Engineer: The target is the C-terminal domain-containing, gp53-like putative tail fiber protein from Megamonas, possibly just one domain of it: MTSLGSNLGEFSSNNRGYYWKLPNGLIYQWGDYENRGFGHWQRIDFPIEFPNKIISISAISKRNGVGAAGVNYREDFTNSYCYFMPNGEGQSDYSTHFYWSVIGY

The starting nanobody, numbered sequentially along the chain, is: QVQLQESGGGLVQAGGSLRLSCAASGSIPDDAEMGWYRQAPGKQRELVAAINPDGGTDYANSVKGRFTISRDNAANTVYLQMNSLKPEDTAVYYCNVPQRVGPSSTEDYWGQGTQVTVSS

In silico complex, binder last:
């Protein structure tokens, strides 16, 4: 263990995903999720609650095919969760995963 | 371990109504979404309706305005009120609870299913 490693903040995980609390107060959280189908919002509960606010939300579909695909988020997100929906054009149910990440403090 | 038991299916005339129930035994996480799926013979299983822990709902386009999902968290039960039923609604209806089992892993829990048959 190096002293520089201990100065990088706290990295951990739980059943909801991964999080990294930086010493400067930023919090990075991320994970993946299996898409349940077209037109179906997927609730992602963050590993920990952001104490103040989210400043960035992103997600991308995990897929092997071609065609336009993206992941929408729902505007009623909170410091504890967000809903995501992979766009369904050309996608099949249960075969599409997405990766998500959120940054805040 | 969660076990799910559906009930309320049966034979009904077109235009009629049915109410499905799904009782969960065991502990359901307070962040668990619950849902109803259906599968007709020779077809893929499809999402019918889902309800989030905070009461938000989502529906397949084919059932919007006719079906209503609700949940009773104290009873660990989810319901599907099906009105204005059509022959196309004929399927086995399944209750589902997805459960996170790791930071990158989700398992689905399914009931045995209940048959809904809509005759013209």
């Amino acid at each position: 263990m190096t002293s520089l490693g201990s100065n990088l903040g706290e990295f951990s995980s739980n059943n909801r995903g991964y999080y990294w609390k930086l010493p400067n107060g930023l919090i990075y959280q991320w994970g993946d999720y299996e898409n349940r189908g077209f037109g179906h919002w997927q609730r992602i509960d963050f590993p920990i609650e952001f104490p103040n606010k989210i400043i960035s939300i992103s997600a991308i579909s995990k897929r092997n095919g071609v065609g336009a695909a993206g992941v929408n988020y729902r505007e009623d997100f909170t410091n504890s969760y967000c809903y995501f929906m992979p766009n369904g054009e050309g996608q099949s149910d249960y075969s599409t995963h997405f990766y998500w990440s959120v940054i805040g403090y | 371990q969660v076990q799910l038991q559906e009930s309320g299916g049966g034979l009904v005339q077109a235009g009629g109504s049915l109410r499905l129930s799904c009782a969960a035994s065991g502990s359901i996480p307070d962040d668990a979404e619950m849902g109803w799926y259906r599968q007709a013979p020779g077809k893929q299983r499809e999402l019918v309706a889902a309800i989030n822990p905070d009461g938000g709902t989502d529906y397949a386009n084919s059932v919007k305005g006719r079906f209503t999902i609700s949940r009773d968290n104290a009873a660990n039960t989810v319901y599907l009120q099906m009105n204005s039923l059509k022959p196309e609604d004929t399927a086995v209806y399944y209750c589902n609870v997805p459960q996170r089992v790791g930071p990158s892993s989700t398992e689905d829990y399914w009931g045995q299913g209940t048959q809904v048959t809509v005759s013209s």

Analyst: All structures and binding effects here are computed, with a model scoring each interface, and none is measured.

Engineer: How does the nanobody fare with Asn52→Glu in CDR2 and Asp108→Thr in CDR3?

Analyst: The starting design has no reliable pose, so neither original residue has a known partner. The mutant ranks lower, and its placement is uncertain too.

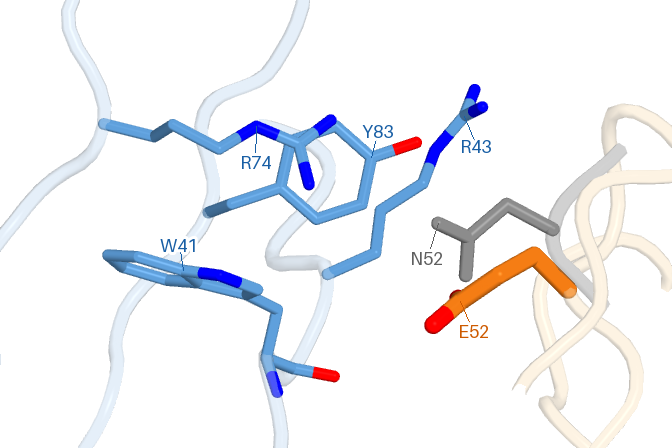
Asn52→Glu near target Trp41, Arg43, Arg74 and Tyr83, with the old side chain gray, the new one orange and target residues blue. Only one of the repeated predictions is pictured each time, with dashes for its possible hydrogen bonds; the text follows the consensus of the predictions, so the two can differ.

Engineer: What about Asp54→Tyr with Asp58→Leu, both in CDR2?

Analyst: Neither aspartate has established contacts. Replacing them is predicted to impair binding, and no dependable pose emerges to show why.

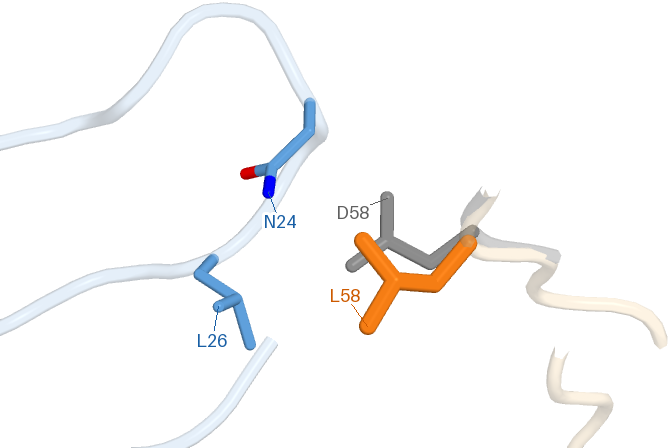
Asp58→Leu near target Asn24 and Leu26, with the old binder superimposed on the new pose.

Engineer: And Asp31→Gly in CDR1 with Asp54→Thr?

Analyst: These aspartates also lack assigned partners. The mutant is inferior by the score and still has no settled position.

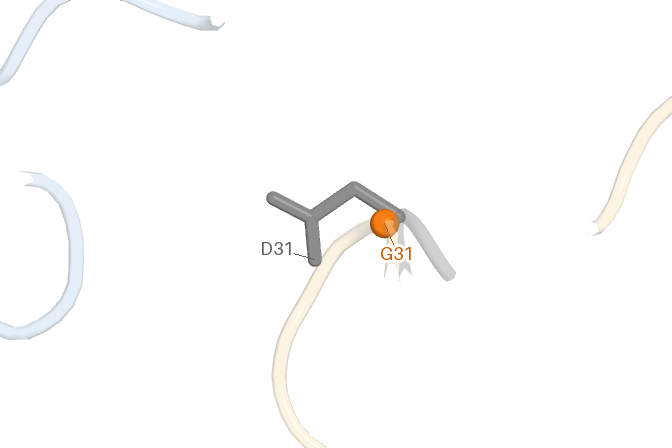
Asp31→Gly, with the old binder superimposed on the new pose and no target residue near enough to draw.

Engineer: Suppose Asp54→Asn comes with Pro103→Leu in CDR3.

Analyst: What the old residues touch is unknown. This pair ranks below the start, with no trustworthy contacts to interpret.

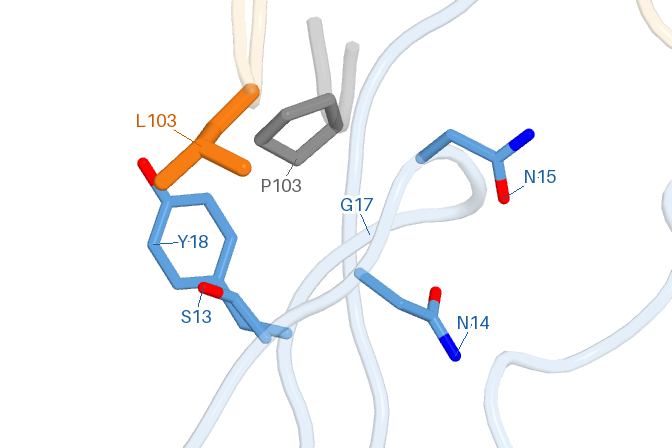
Pro103→Leu near target Ser13, Asn14, Asn15, Gly17 and Tyr18.

Engineer: How about Asp31→Trp with Pro98→Thr in CDR3?

Analyst: Neither starting residue can be placed against the target. Predicted binding weakens, and the docking stays unresolved.

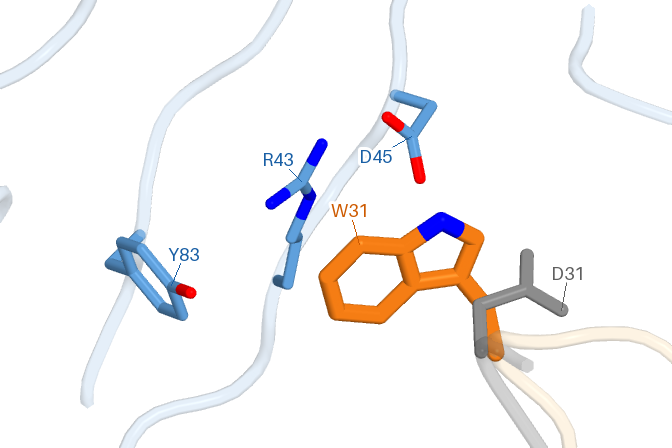
Asp31→Trp near target Arg43, Asp45 and Tyr83, with the old binder superimposed on the new pose.

Engineer: What does Arg100→Phe in CDR3 do alone?

Analyst: Arg100 has no defined partner. The mutant ranks lower, and swapping this charge for an aromatic ring yields no credible pose.

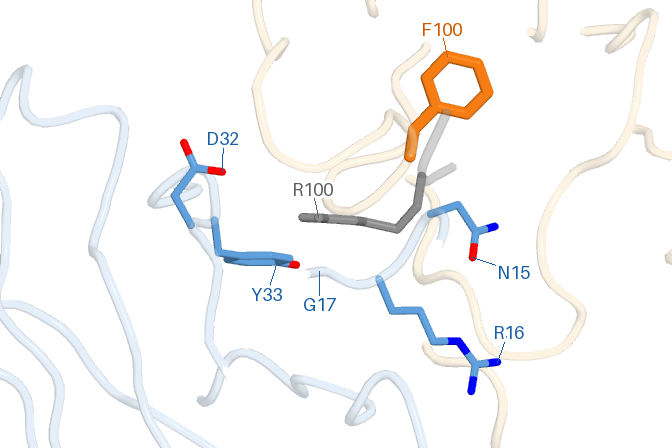
Arg100→Phe near target Asn15, Arg16 and Tyr33.

Engineer: And Asp54→Phe with Asp58→Leu?

Analyst: Again the aspartates have no known contacts. The score puts this mutant below the start, as it does the tyrosine version, and the geometry is too uncertain to explain it.

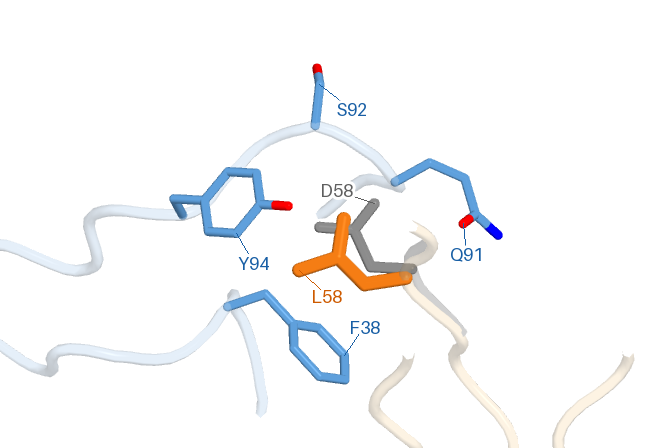
Asp58→Leu near target Phe38, Gln91, Ser92 and Tyr94, with the old binder superimposed on the new pose.

Engineer: What happens with Ser104→Leu in CDR3?

Analyst: The serine's partners are undetermined. Leucine is predicted to impair binding and leaves the pose in doubt.

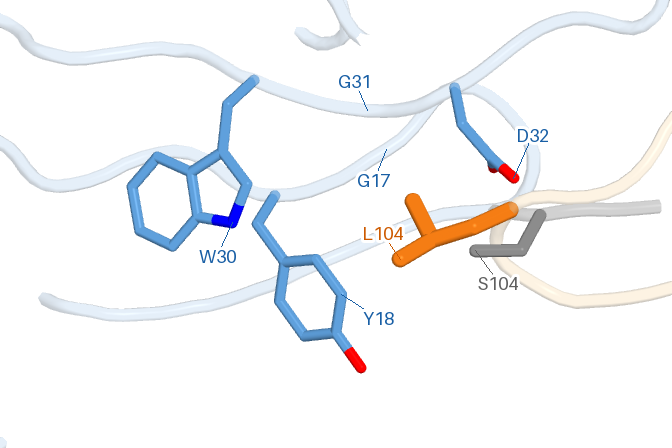
Ser104→Leu near target Tyr18, Trp30 and Asp32.

Engineer: How does Arg100→His do alongside Asp108→Glu?

Analyst: Neither old side chain has a reliable contact. The mutant is inferior by the score and lacks a convincing pose, so the starting sequence remains the best design so far.

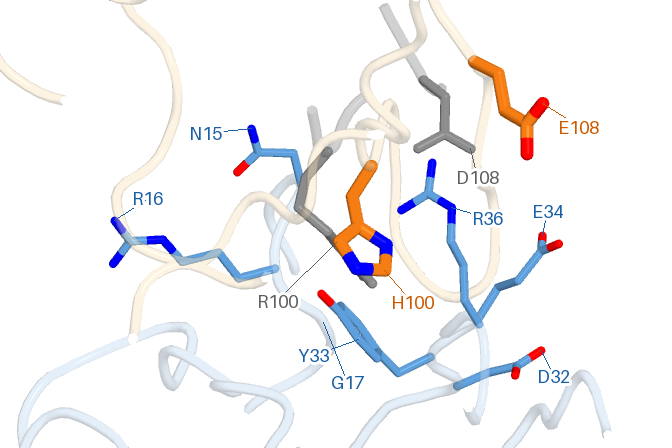
Arg100→His and Asp108→Glu near target Arg16, Tyr33, Glu34 and Arg36.

Engineer: What about Pro98→Arg with Arg100→Phe?

Analyst: Both old residues lack known partners. This mutant ranks far higher and becomes the best design so far, with a well-defined pose. Arg98 forms a salt bridge with target Glu34 and hydrogen bonds to that residue's backbone and to target Tyr33. It also lies against target Tyr33 and Arg36, despite sharing the latter's charge. Phe100 rests on target Asn15, Arg16 and Tyr33, and its backbone hydrogen bonds to Asn15.

Since Phe100 alone ranks lower, the change at 98 makes the difference, probably by anchoring the loop at target Glu34. Whether Arg98 needs Phe100 is untested.

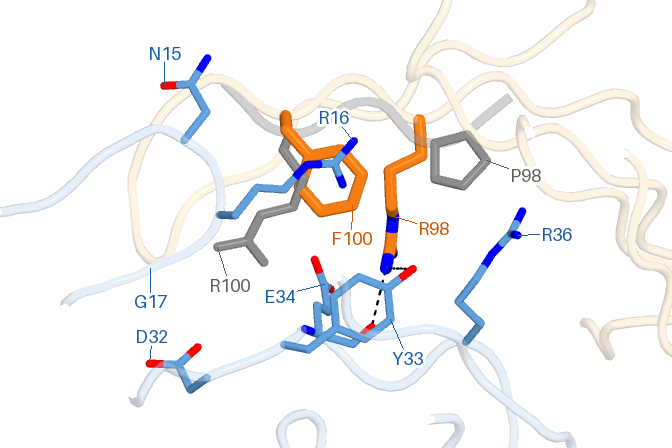
Pro98→Arg and Arg100→Phe near target Asn15, Arg16, Tyr33, Glu34 and Arg36.

Engineer: Building on that design, what do Asp31→Gln and Arg98→His do?

Analyst: Asp31 forms a salt bridge with target Arg16, and Arg98 engages target Tyr33, Glu34 and Arg36. The mutant ranks far lower and has no reliable pose. Losing either charge pair could be responsible, and the two effects cannot be separated here.

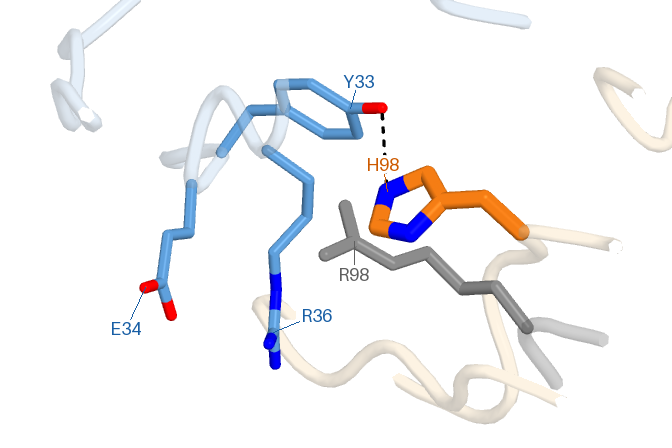
Arg98→His near target Tyr33, Glu34 and Arg36.

Engineer: And Arg98→Lys alone?

Analyst: That replaces the arginine bonded to target Tyr33 and Glu34 while keeping a positive charge. It is predicted to impair binding severely, and the pose becomes uncertain. Charge alone appears insufficient: arginine's flat guanidinium group can donate hydrogen bonds to several partners in a geometry lysine probably cannot match.

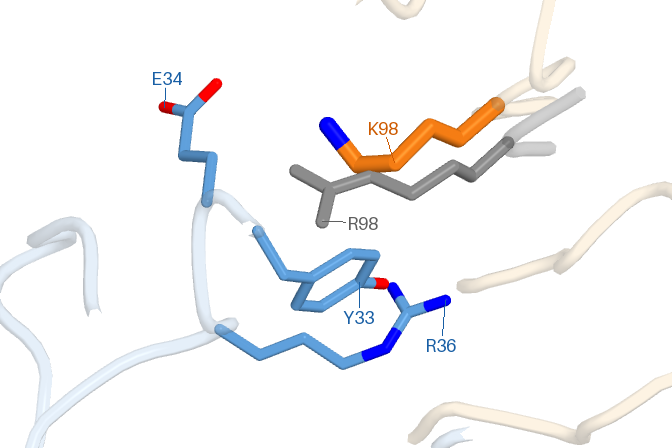
Arg98→Lys near target Tyr33, Glu34 and Arg36.

Engineer: What about Asn52→Ala?

Analyst: Asn52 sits against target Arg43 and hydrogen bonds to target Tyr83. The mutant is inferior by the score. Alanine still touches Arg43 but loses the bond. Elsewhere, binder Leu47 loses contact with target Arg36 and its backbone bond to target His40, and binder Asp58 trades its His40 bond for a salt bridge with target Arg74. Binder Glu33 also approaches the like-charged target Asp45. The small side chain may let this face of the nanobody shift.

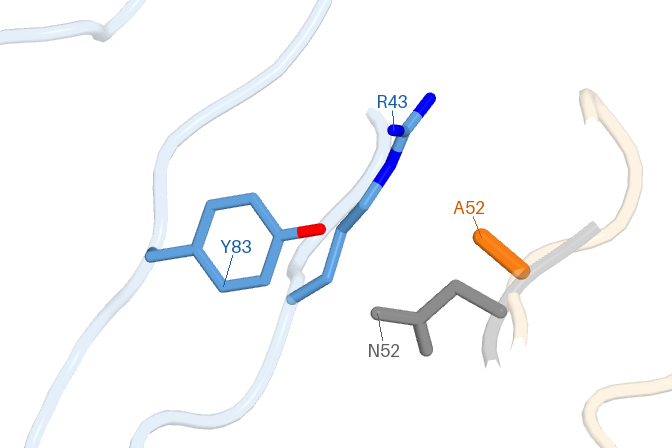
Asn52→Ala near target Arg43 and Tyr83.

Engineer: How does Asp54→Glu fare with Arg98→Ser?

Analyst: Asp54 makes a salt bridge with target Arg43, while Arg98 holds target Tyr33 and Glu34. This mutant falls far below the best design so far and cannot be placed with confidence. Losing Arg98 could account for that, given the lysine result, so Glu54's own effect is unknown.

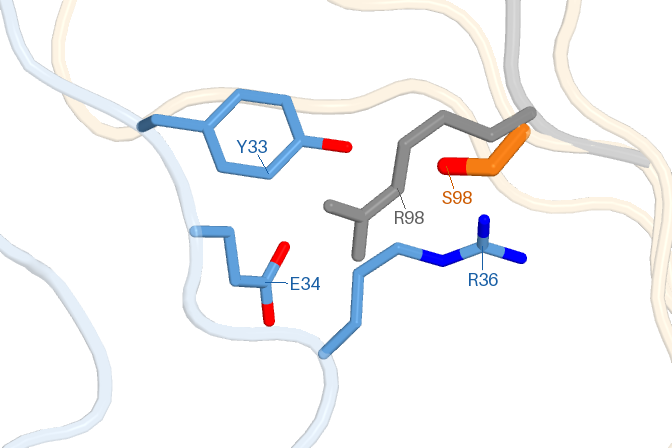
Arg98→Ser near target Tyr33, Glu34 and Arg36, with the mutant superimposed on the earlier design's pose.

Engineer: And Asn52→Val?

Analyst: This again replaces the asparagine touching target Arg43 and bonded to target Tyr83. It ranks higher and becomes the best design so far. Valine keeps the Arg43 contact without the Tyr83 bond, and binder Glu33 stops packing against target Tyr33. That hydrogen bond therefore seems dispensable. Valine's branched side chain may fill the space beside Arg43 better than alanine, though the contacts alone do not explain its advantage over asparagine.

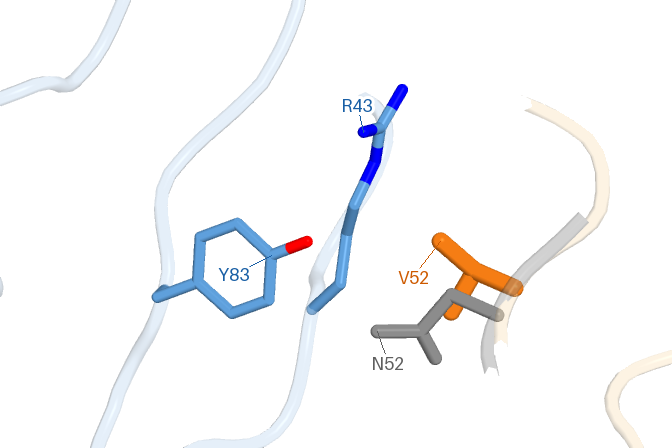
Asn52→Val near target Arg43 and Tyr83.

Engineer: With Val52 kept, what does Asn96→Leu in CDR3 do?

Analyst: Asn96 hydrogen bonds to target Arg36. The mutation is predicted to impair binding sharply. Leucine only grazes Arg36, binder Tyr37 loses its own bond to that arginine, and the backbone of binder Leu47 loses its bond to target His40. Asparagine's oxygen probably helps position Arg36 within a polar network, which a hydrocarbon cannot do.

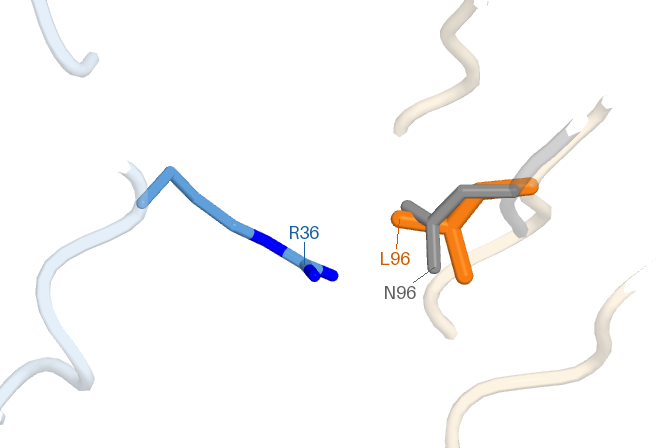
Asn96→Leu near target Arg36.

Engineer: What about Asn96→Trp?

Analyst: The same bond to target Arg36 is at stake. This mutant ranks lower, though the drop is smaller than with leucine. Tryptophan lies against Arg36, and binder Glu33 regains its packing on target Tyr33. However, the same Tyr37 and Leu47 hydrogen bonds disappear, as does Leu47's contact with Arg36. An aromatic ring beside arginine may partly compensate for the lost network. Asn96 stays.

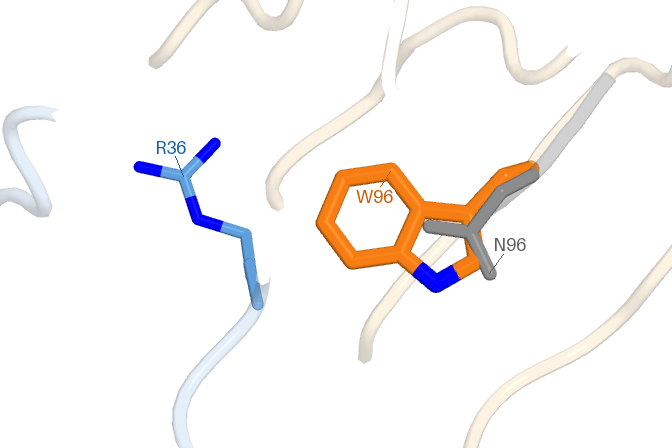
Asn96→Trp near target Arg36.

Engineer: How about Gly56→Tyr with Thr57→Ala in CDR2?

Analyst: Both old residues only brush target Tyr83. The mutant is superior by the score, and both mutations are kept. Tyr56 hydrogen bonds to target Arg74 and packs against it and Tyr83. Ala57 makes no consistent contact, while binder Gln44 gains packing on target Ser92. Tyrosine plausibly covers surface that glycine leaves open, but neither mutation appears alone, so the credit belongs to the pair.

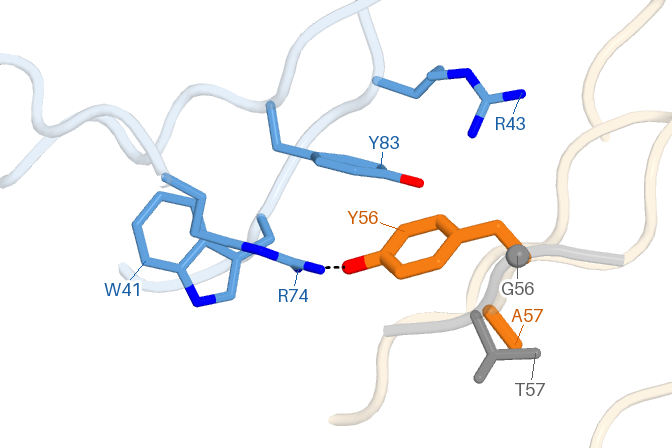
Gly56→Tyr and Thr57→Ala near target Trp41, Arg43, Arg74 and Tyr83.

Engineer: Which design is best overall?

Analyst: The one carrying Asn52→Val, Gly56→Tyr, Thr57→Ala, Pro98→Arg and Arg100→Phe. It ranks far higher than the start and has a confidently predicted interface: QVQLQESGGGLVQAGGSLRLSCAASGSIPDDAEMGWYRQAPGKQRELVAAIVPDGYADYANSVKGRFTISRDNAANTVYLQMNSLKPEDTAVYYCNVRQFVGPSSTEDYWGQGTQVTVSS

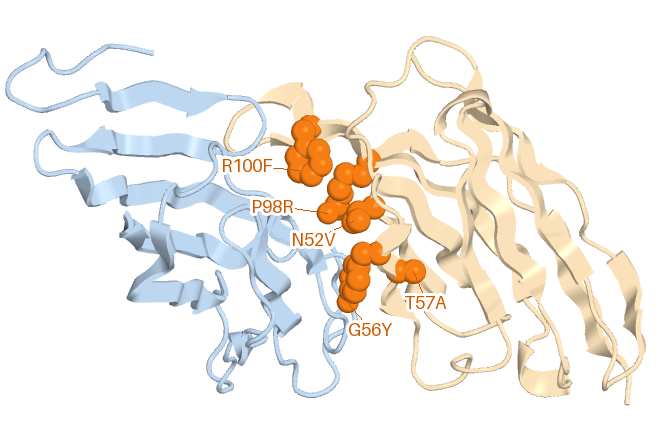
The whole final complex, with the target pale blue, the binder pale orange and side chains that differ from the start as orange spheres.

Engineer: What does this target want from a binder?

Analyst: In CDR3, the predictions favor arginine at 98, bonded to target Tyr33 and Glu34, and a small polar asparagine at 96, facing target Arg36. Phenylalanine at 100, over target Asn15, Arg16 and Tyr33, is supported only alongside Arg98. In CDR2, they favor valine at 52 against target Arg43, and Tyr56, paired with Ala57, against target Arg74 and Tyr83.

The modelled interface also uses the binder's acidic residues. Asp31, Glu33 and Asp54 pair with target Arg16, Arg36 and Arg43, respectively, and Asp58 bonds to target His40 and the Trp41 backbone. Framework residues Gln44, Arg45 and Leu47 extend the contact, though none of these positions is tested alone.

The predictions argue against replacing Arg98, even with lysine, putting leucine or tryptophan at 96, or shrinking 52 to alanine. They also suggest caution in removing acids that face this arginine-rich surface.